# Editing a nanobody against a PilZ domain-containing protein

The nanobody covers a surface made mostly of β-strands on a PilZ domain-containing protein from Pseudomonadota. All structures here are predictions, and each outcome comes from scoring a modelled interface rather than from a measurement.

Target sequence: MYQDQRKSPRKVYRTKAMLAMDGQPPIGGKTTDVGASGVSISVGDPLAVGQAGQLAFDLLVEGSFVTINTRAKVSYCIFSSGEFKVGFQFLQPDLAAVTALARFMR

Starting nanobody: EVQLVESGGGLVQPGRSLTLSCAASGFTFTDYSMGWYRQAPGKQRELVAAIDGDSTSYADSVKGRFTISRDNAKNSIYLQMNSLRPEDTALYYCAARKLINFRPTDYWGQGTQVTVSS

This is the structural model for those sequences.
């Protein structure tokens, strides 16, 4: 039986993302939803669960852009609508990122 | 070279509508998020509306009155401004934003004046 194990609320949010998995060149993707502890990103090729890397995207918070730029780890990867939807858990995001995500989630 | 050219500003009576346009060139348009900002005399520039993919955001002062839209085939964004008020008087700027090497880069247009007066 499938169970969705998300641990915190998520909001639908679609923006361009940049990601560079460790040992690999940067690739582009598109966010699908964001929460305080993670983000889901659609990409053209699958990524392995447990893979870590750097990701960045702009968050629109209270009338301004804040760039989220943080390390993250792949928590899931599923095929959906002709693309791969990859869940990322943020790894020790800095205070600016934590603050912006908290404001966005209010 | 990157260029953002605004147009559509003018003098208009309160309660009327205007449509601003911004034509972009010199970059891959679909790679950038886009926005409209405004600056009234003696005030700081403020975000009015932004669009990135399917996501839009508006300043509280314009919600319900202004609509941003994007036409990727024409490399353009638009701002439909309805129910205009004197306090909407400002120089309106088009802006484009993209992450390059995980850092934001912003480009600005020259601005188009909107004046709302009786």
């Amino acid at each position: 039986m499938y169970q969705d194990q998300r641990k915190s609320p998520r909001k639908v949010y679609r923006t361009k993302a940049m990601l560079a998995m460790d040992g690999q060149p940067p690739i582009g993707g598109k966010t699908t939803d964001v929460g305080a502890s993670g983000v889901s990103i659609s990409v053209g090729d699958p990524l392995a669960v447990g893979q870590a890397g750097q990701l960045a995207f702009d968050l629109l918070v209270e009338g301004s852009f804040v760039t989220i730029n943080t390390r993250a780890k792949v928590s899931y990867c599923i095929f959906s609508s002709g693309e791969f939807k990859v869940g990322f858990q943020f790894l020790q995001p800095d205070l600016a990122a934590v603050t912006a995500l908290a404001r966005f989630m209010r | 070279e990157v260029q953002l050219v605004e147009s559509g500003g003018g003098l208009v009576q309160p309660g009327r509508s205007l449509t601003l346009s911004c034509a972009a060139s010199g970059f891959t348009f679909t790679d950038y998020s886009m926005g409209w900002y405004r600056q009234a005399p003696g005030k700081q520039r403020e975000l009015v509306a932004a669009i990135d993919g399917d996501s839009t955001s508006y300043a509280d002062s314009v919600k319900g009155r202004f609509t941003i839209s994007r036409d990727n085939a024409k490399n353009s964004i638009y701002l439909q401004m309805n129910s205009l008020r004197p306090e909407d008087t400002a120089l309106y700027y088009c802006a484009a934003r993209k992450l390059i090497n995980f850092r934001p880069t912003d480009y600005w247009g020259q601005g188009t004046q909107v004046t709302v007066s009786s």

Residues are numbered sequentially along each chain, not by an antibody scheme. At the start, the binder's CDR2 hydrogen-bonds to target R14 and T15, while CDR3 lies across the strands bearing target M18, A56 and T67. Each candidate is made from the best design so far and compared with it.

## D31S, D52E and G53E

In CDR1, binder D31 grazes target K16. In CDR2, D52 hydrogen-bonds to target T15 and G53 has no lasting contact. With all three edited, the candidate is superior by the score and is carried forward.

E52 keeps the hydrogen bond, rests against T15 and also bonds to the K16 backbone. E53 forms salt bridges with target K16 and K30, while S31 remains peripheral. Pairing an acid with those lysines probably helps, though the edits are not separated here.

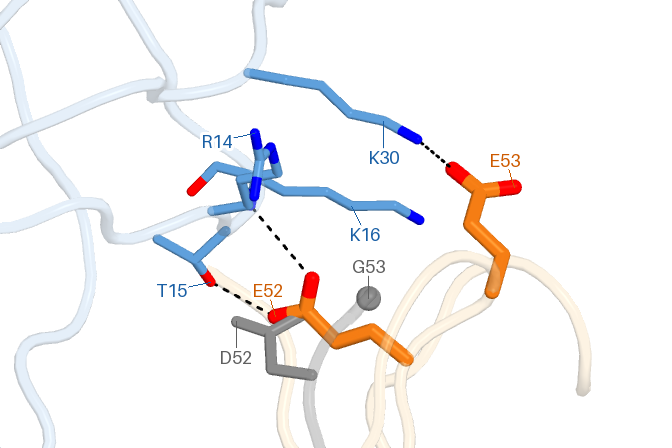
D52E and G53E beside target R14, T15, K16 and K30, with old side chains gray, new ones orange and target residues blue. In every panel, a dashed line is a polar contact in that particular model; some don't hold up in repeat predictions, and the text doesn't count them.

## R97D

R97 in CDR3 forms a salt bridge with target D58, lies against F65 and hydrogen-bonds to T67. Aspartate here is far inferior by the score, and the binder can no longer be placed reliably. A short acid likely forfeits those contacts and repels D58.

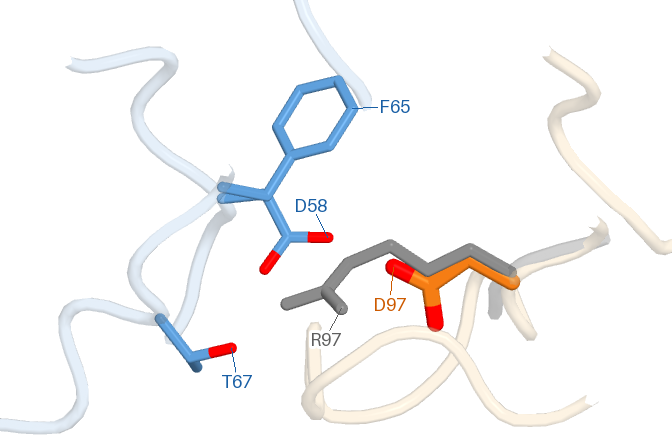
R97D laid onto the earlier pose, with target D58, F65 and T67.

## D54Q

Binder D54 in CDR2 pairs with target K30. Glutamine leaves the score about level, so D54 stays. Q54 has no persistent partner, suggesting that this salt bridge is dispensable, perhaps because binder E53 also engages K30.

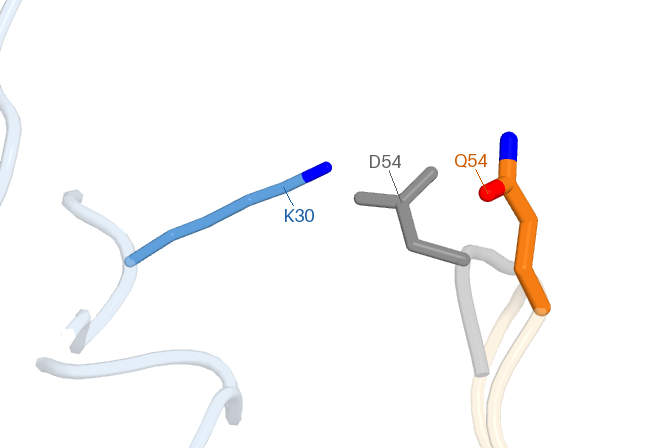
D54Q beside target K30.

## S31T

Binder S31 only brushes target K16. The threonine candidate scores about the same and is set aside. T31 makes equally slight contact, so its extra methyl probably finds little to bury against.

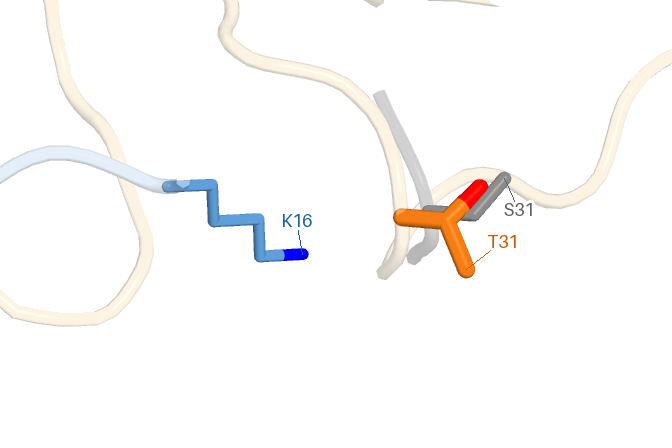
S31T near target K16.

## F102M

F102 in CDR3 nestles among target M18, L19, A20, P26, Q54, L55 and A56, with its backbone hydrogen-bonded to N69. By the score, methionine is inferior. It keeps the backbone bond but loses L19, A20 and P26. A slim, flexible chain apparently fills this largely nonpolar site less fully than a ring.

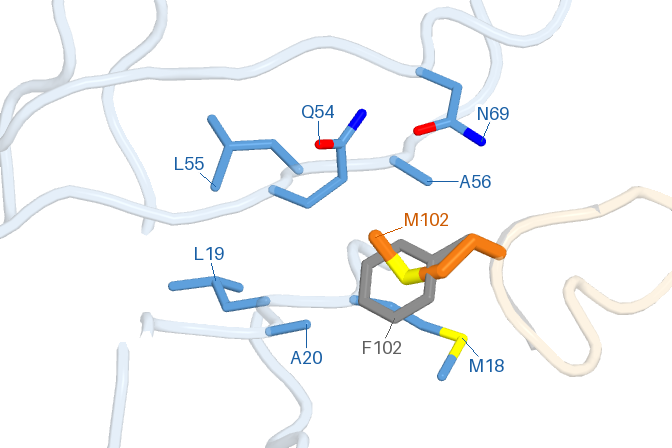
F102M among target M18, L19, A20, Q54, L55, A56 and N69.

## S31Y, E53Y and S57V

Binder S31 and S57 lightly touch target K16 and L60, respectively, while E53 bridges K16 and K30. The combination proves far inferior by the score.

Y31 has no stable contact, V57 leans on L60, and Y53 lies against K16 with a hydrogen bond. Losing both salt bridges is a plausible cause, but any of the edits could contribute.

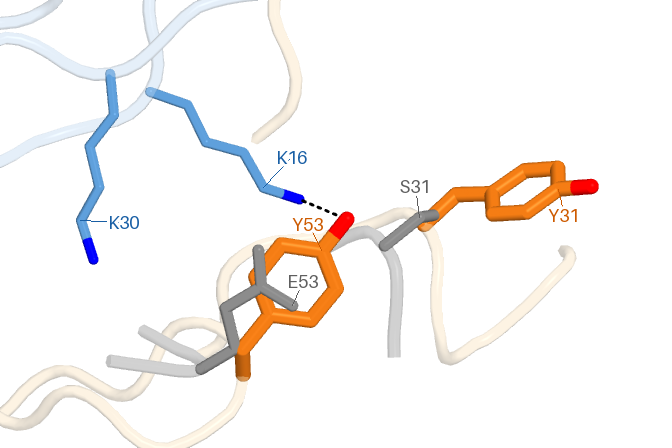
E53Y and S31Y with target K16 and K30.

## R97I

Isoleucine replaces the binder arginine that engages target D58, F65 and T67. The result is far inferior by the score. The nanobody adopts another pose, with I97 against target L95 and A96. Hydrophobic bulk seems no substitute for arginine's charge and reach.

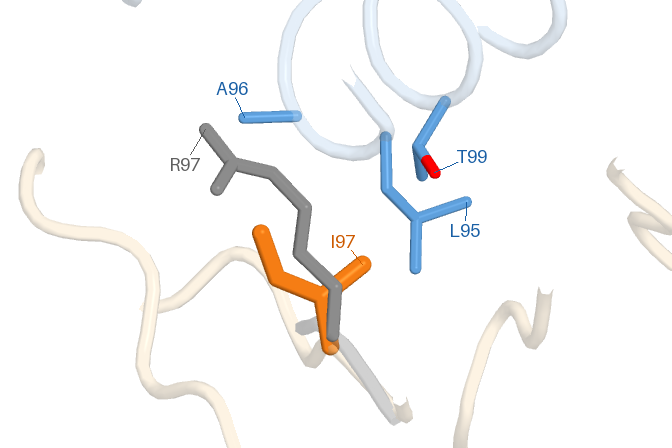
R97I with the old binder laid onto the new pose, near target L95, A96 and T99.

## T30W

T30 in CDR1 skims target K16. With tryptophan the score hardly moves, and T30 is retained. Even the large indole only grazes K16, consistent with a position at the rim of the interface.

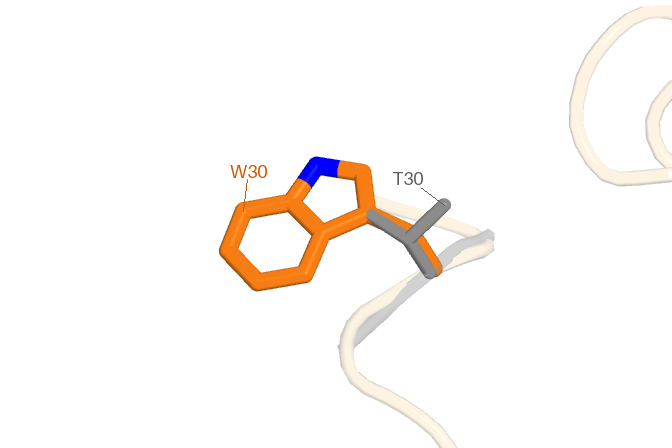
T30W, with no target residue close enough to be drawn.

## E52I, D54E and N101D

Binder E52 hydrogen-bonds to target T15 and the K16 backbone, D54 pairs with target K30, and N101 in CDR3 brushes target M18. This candidate roughly ties with the best design so far and is not kept.

I52 trades hydrogen bonds for packing against target T15, L60 and F65. E54 pairs with target R14 instead, and D101 stays marginal. Framework L47 loses its contact with target L60 and its backbone bond to G63. Gains and losses may cancel.

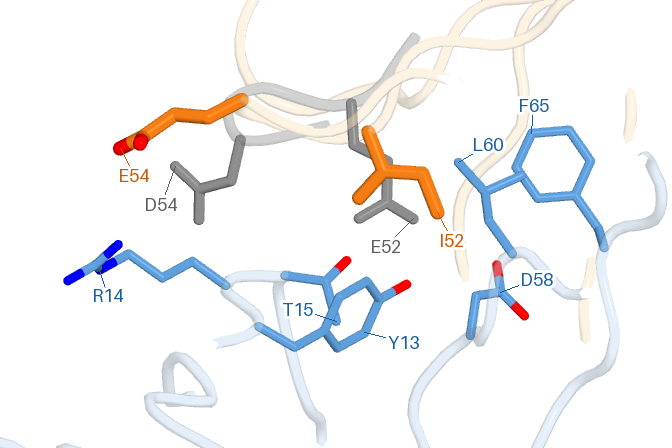
E52I and D54E with the old binder laid onto the new pose, beside target Y13, R14, T15, D58, L60 and F65.

## S57R

S57 in CDR2 scarcely reaches target L60. Arginine is superior by the score, making this the best design so far. R57 lies against target Y13 and hydrogen-bonds to the R14 backbone, so its length probably lets it use surface beyond the reach of serine.

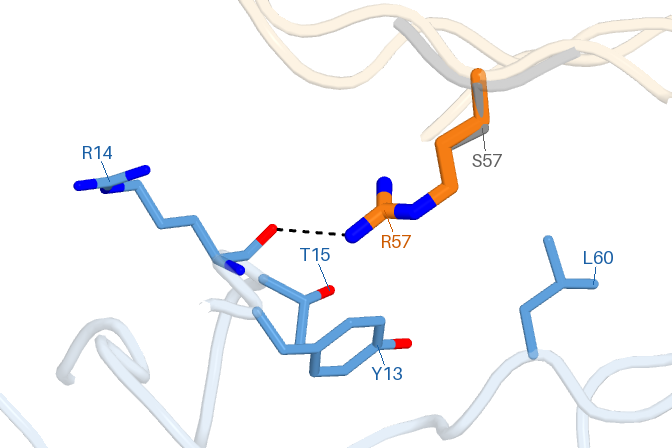
S57R with target Y13, R14, T15 and L60.

## E53Q

Binder E53 now rests on target K16 and forms a salt bridge with K30. The glutamine candidate comes out inferior by the score, and Q53 holds no steady contact. Since the two side chains are nearly the same size, the negative charge is likely what matters beside these lysines.

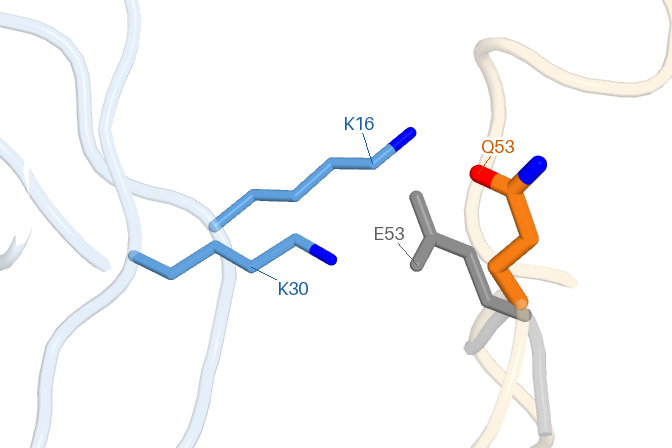
E53Q beside target K16 and K30.

## E52I

Binder E52 contacts target T15 and K16 through both packing and hydrogen bonds. Made alone, with R57 in place, the isoleucine edit is superior by the score and is carried forward.

I52 settles against target T15, L60 and F65, and binder R57 gains contact with L60 while giving up its bond to R14. Covering this nonpolar patch seems worth more than the lost hydrogen bonds. The earlier tie involving E52I could reflect its companion edits or the absence of R57.

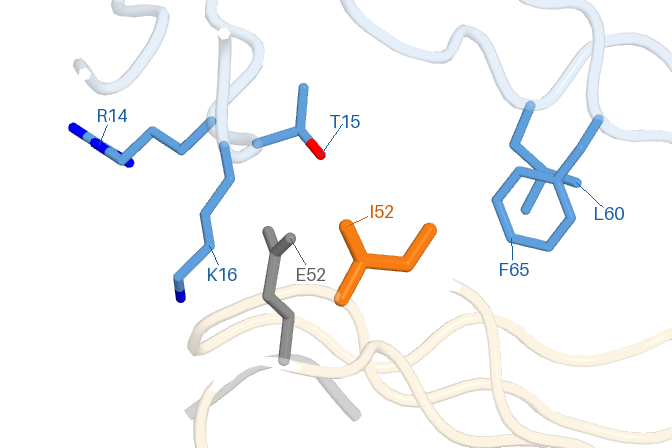
E52I among target R14, T15, K16, L60 and F65.

## L99R

L99 in CDR3 sits amid target M18, A56, F57, D58 and T67. By the score, arginine is far inferior, and no dependable pose emerges. Although D58 is nearby, a long, charged side chain probably cannot fit where leucine packs.

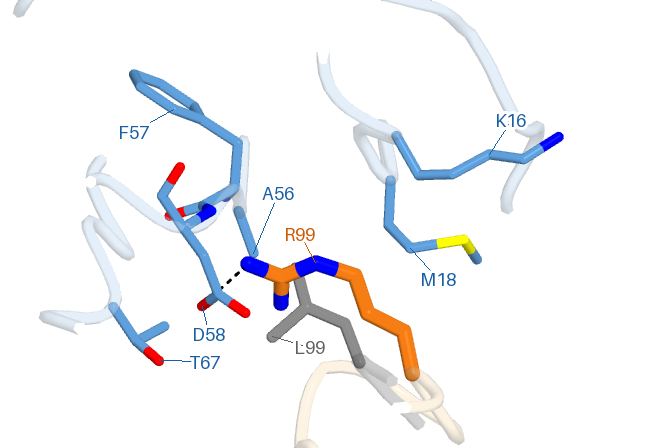
L99R with target K16, M18, A56, F57, D58 and T67.

## I52Q, R97T and F102I

Binder I52 covers target T15, L60 and F65, R97 pairs with target D58, and F102 fills the site around target M18 and A56. Editing all three gives a candidate far inferior by the score.

The binder docks differently, with Q52 on target R103, T97 on target L95 and A96, and I102 on target S64. Too much of the original interface is probably lost at once, and no single edit can be blamed.

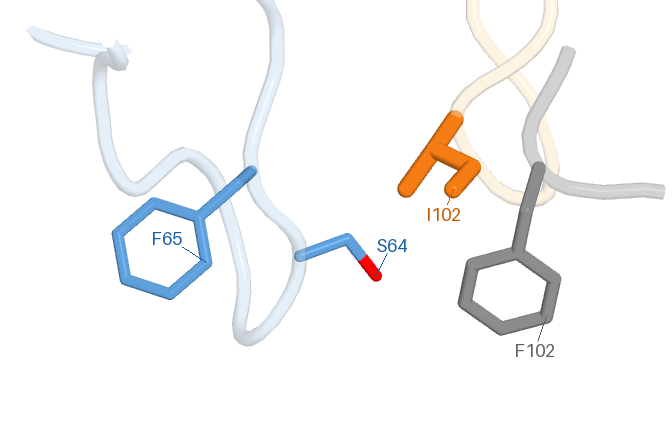
F102I with the old binder laid onto the new pose, near target S64 and F65.

## L99Y

Tyrosine replaces the binder leucine lodged among target M18, A56, F57, D58 and T67. This candidate is far inferior by the score, and its placement is uncertain. Taken with L99R, this suggests a site with little room for larger, more polar side chains.

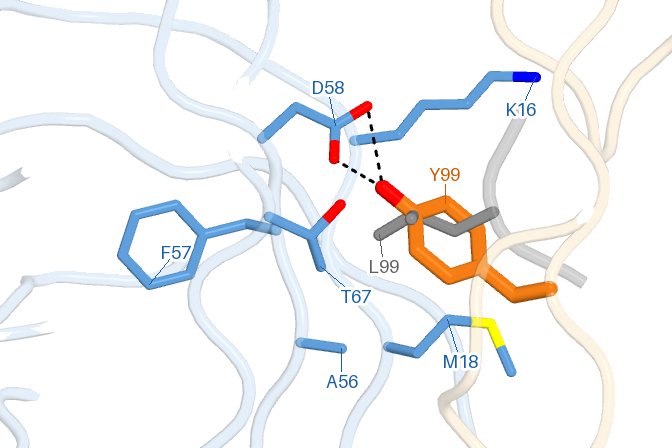
L99Y with target K16, M18, A56, F57, D58 and T67.

## I52F

Binder I52, which touches target T15, L60 and F65, becomes phenylalanine. The score ranks this candidate as far inferior, and the prediction settles on no convincing pose. Both residues are hydrophobic, so the ring's size or shape is the likely problem.

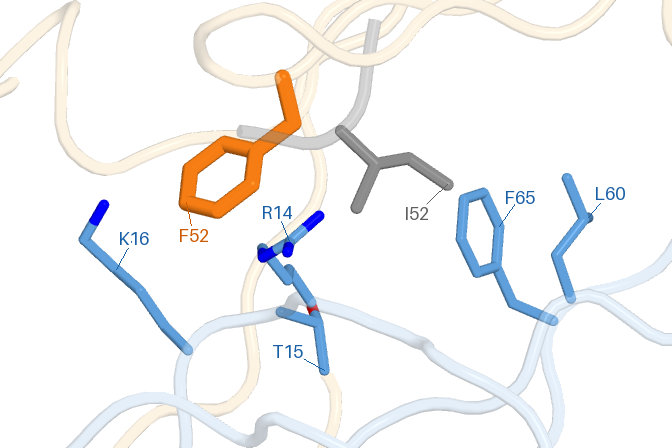
I52F laid onto the earlier pose, with target R14, T15, K16, L60 and F65.

## The design with D31S, D52I, G53E and S57R

The best design overall is the candidate from the single E52I edit. It is far superior to the start by the score, and its interface is predicted with confidence.

Final nanobody: EVQLVESGGGLVQPGRSLTLSCAASGFTFTSYSMGWYRQAPGKQRELVAAIIEDSTRYADSVKGRFTISRDNAKNSIYLQMNSLRPEDTALYYCAARKLINFRPTDYWGQGTQVTVSS

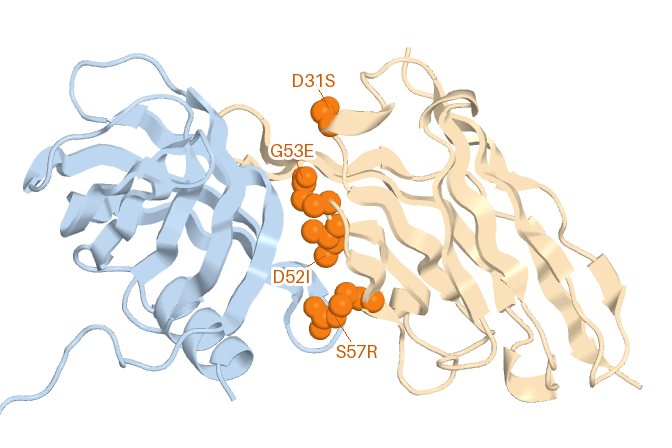
The final complex, with the target pale blue, the binder pale orange and side chains that differ from the start as orange spheres.

## What this target wants from a binder

In CDR3, the predictions favor arginine at 97 to pair with target D58, leucine at 99 against target A56 and F57, and a phenylalanine ring at 102 spanning the site around target M18, A20 and L55.

In CDR2, they favor a medium-sized aliphatic residue at 52 over target L60 and F65, an acid at 53 beside target K16 and K30, and the long side chain of arginine at 57. Binder positions 30, 31 and 54 appear indifferent to the single edits tried.

The predictions argue against an acid or isoleucine at binder position 97, larger polar residues at 99, trading the ring for methionine at 102, neutralizing 53 and placing phenylalanine at 52.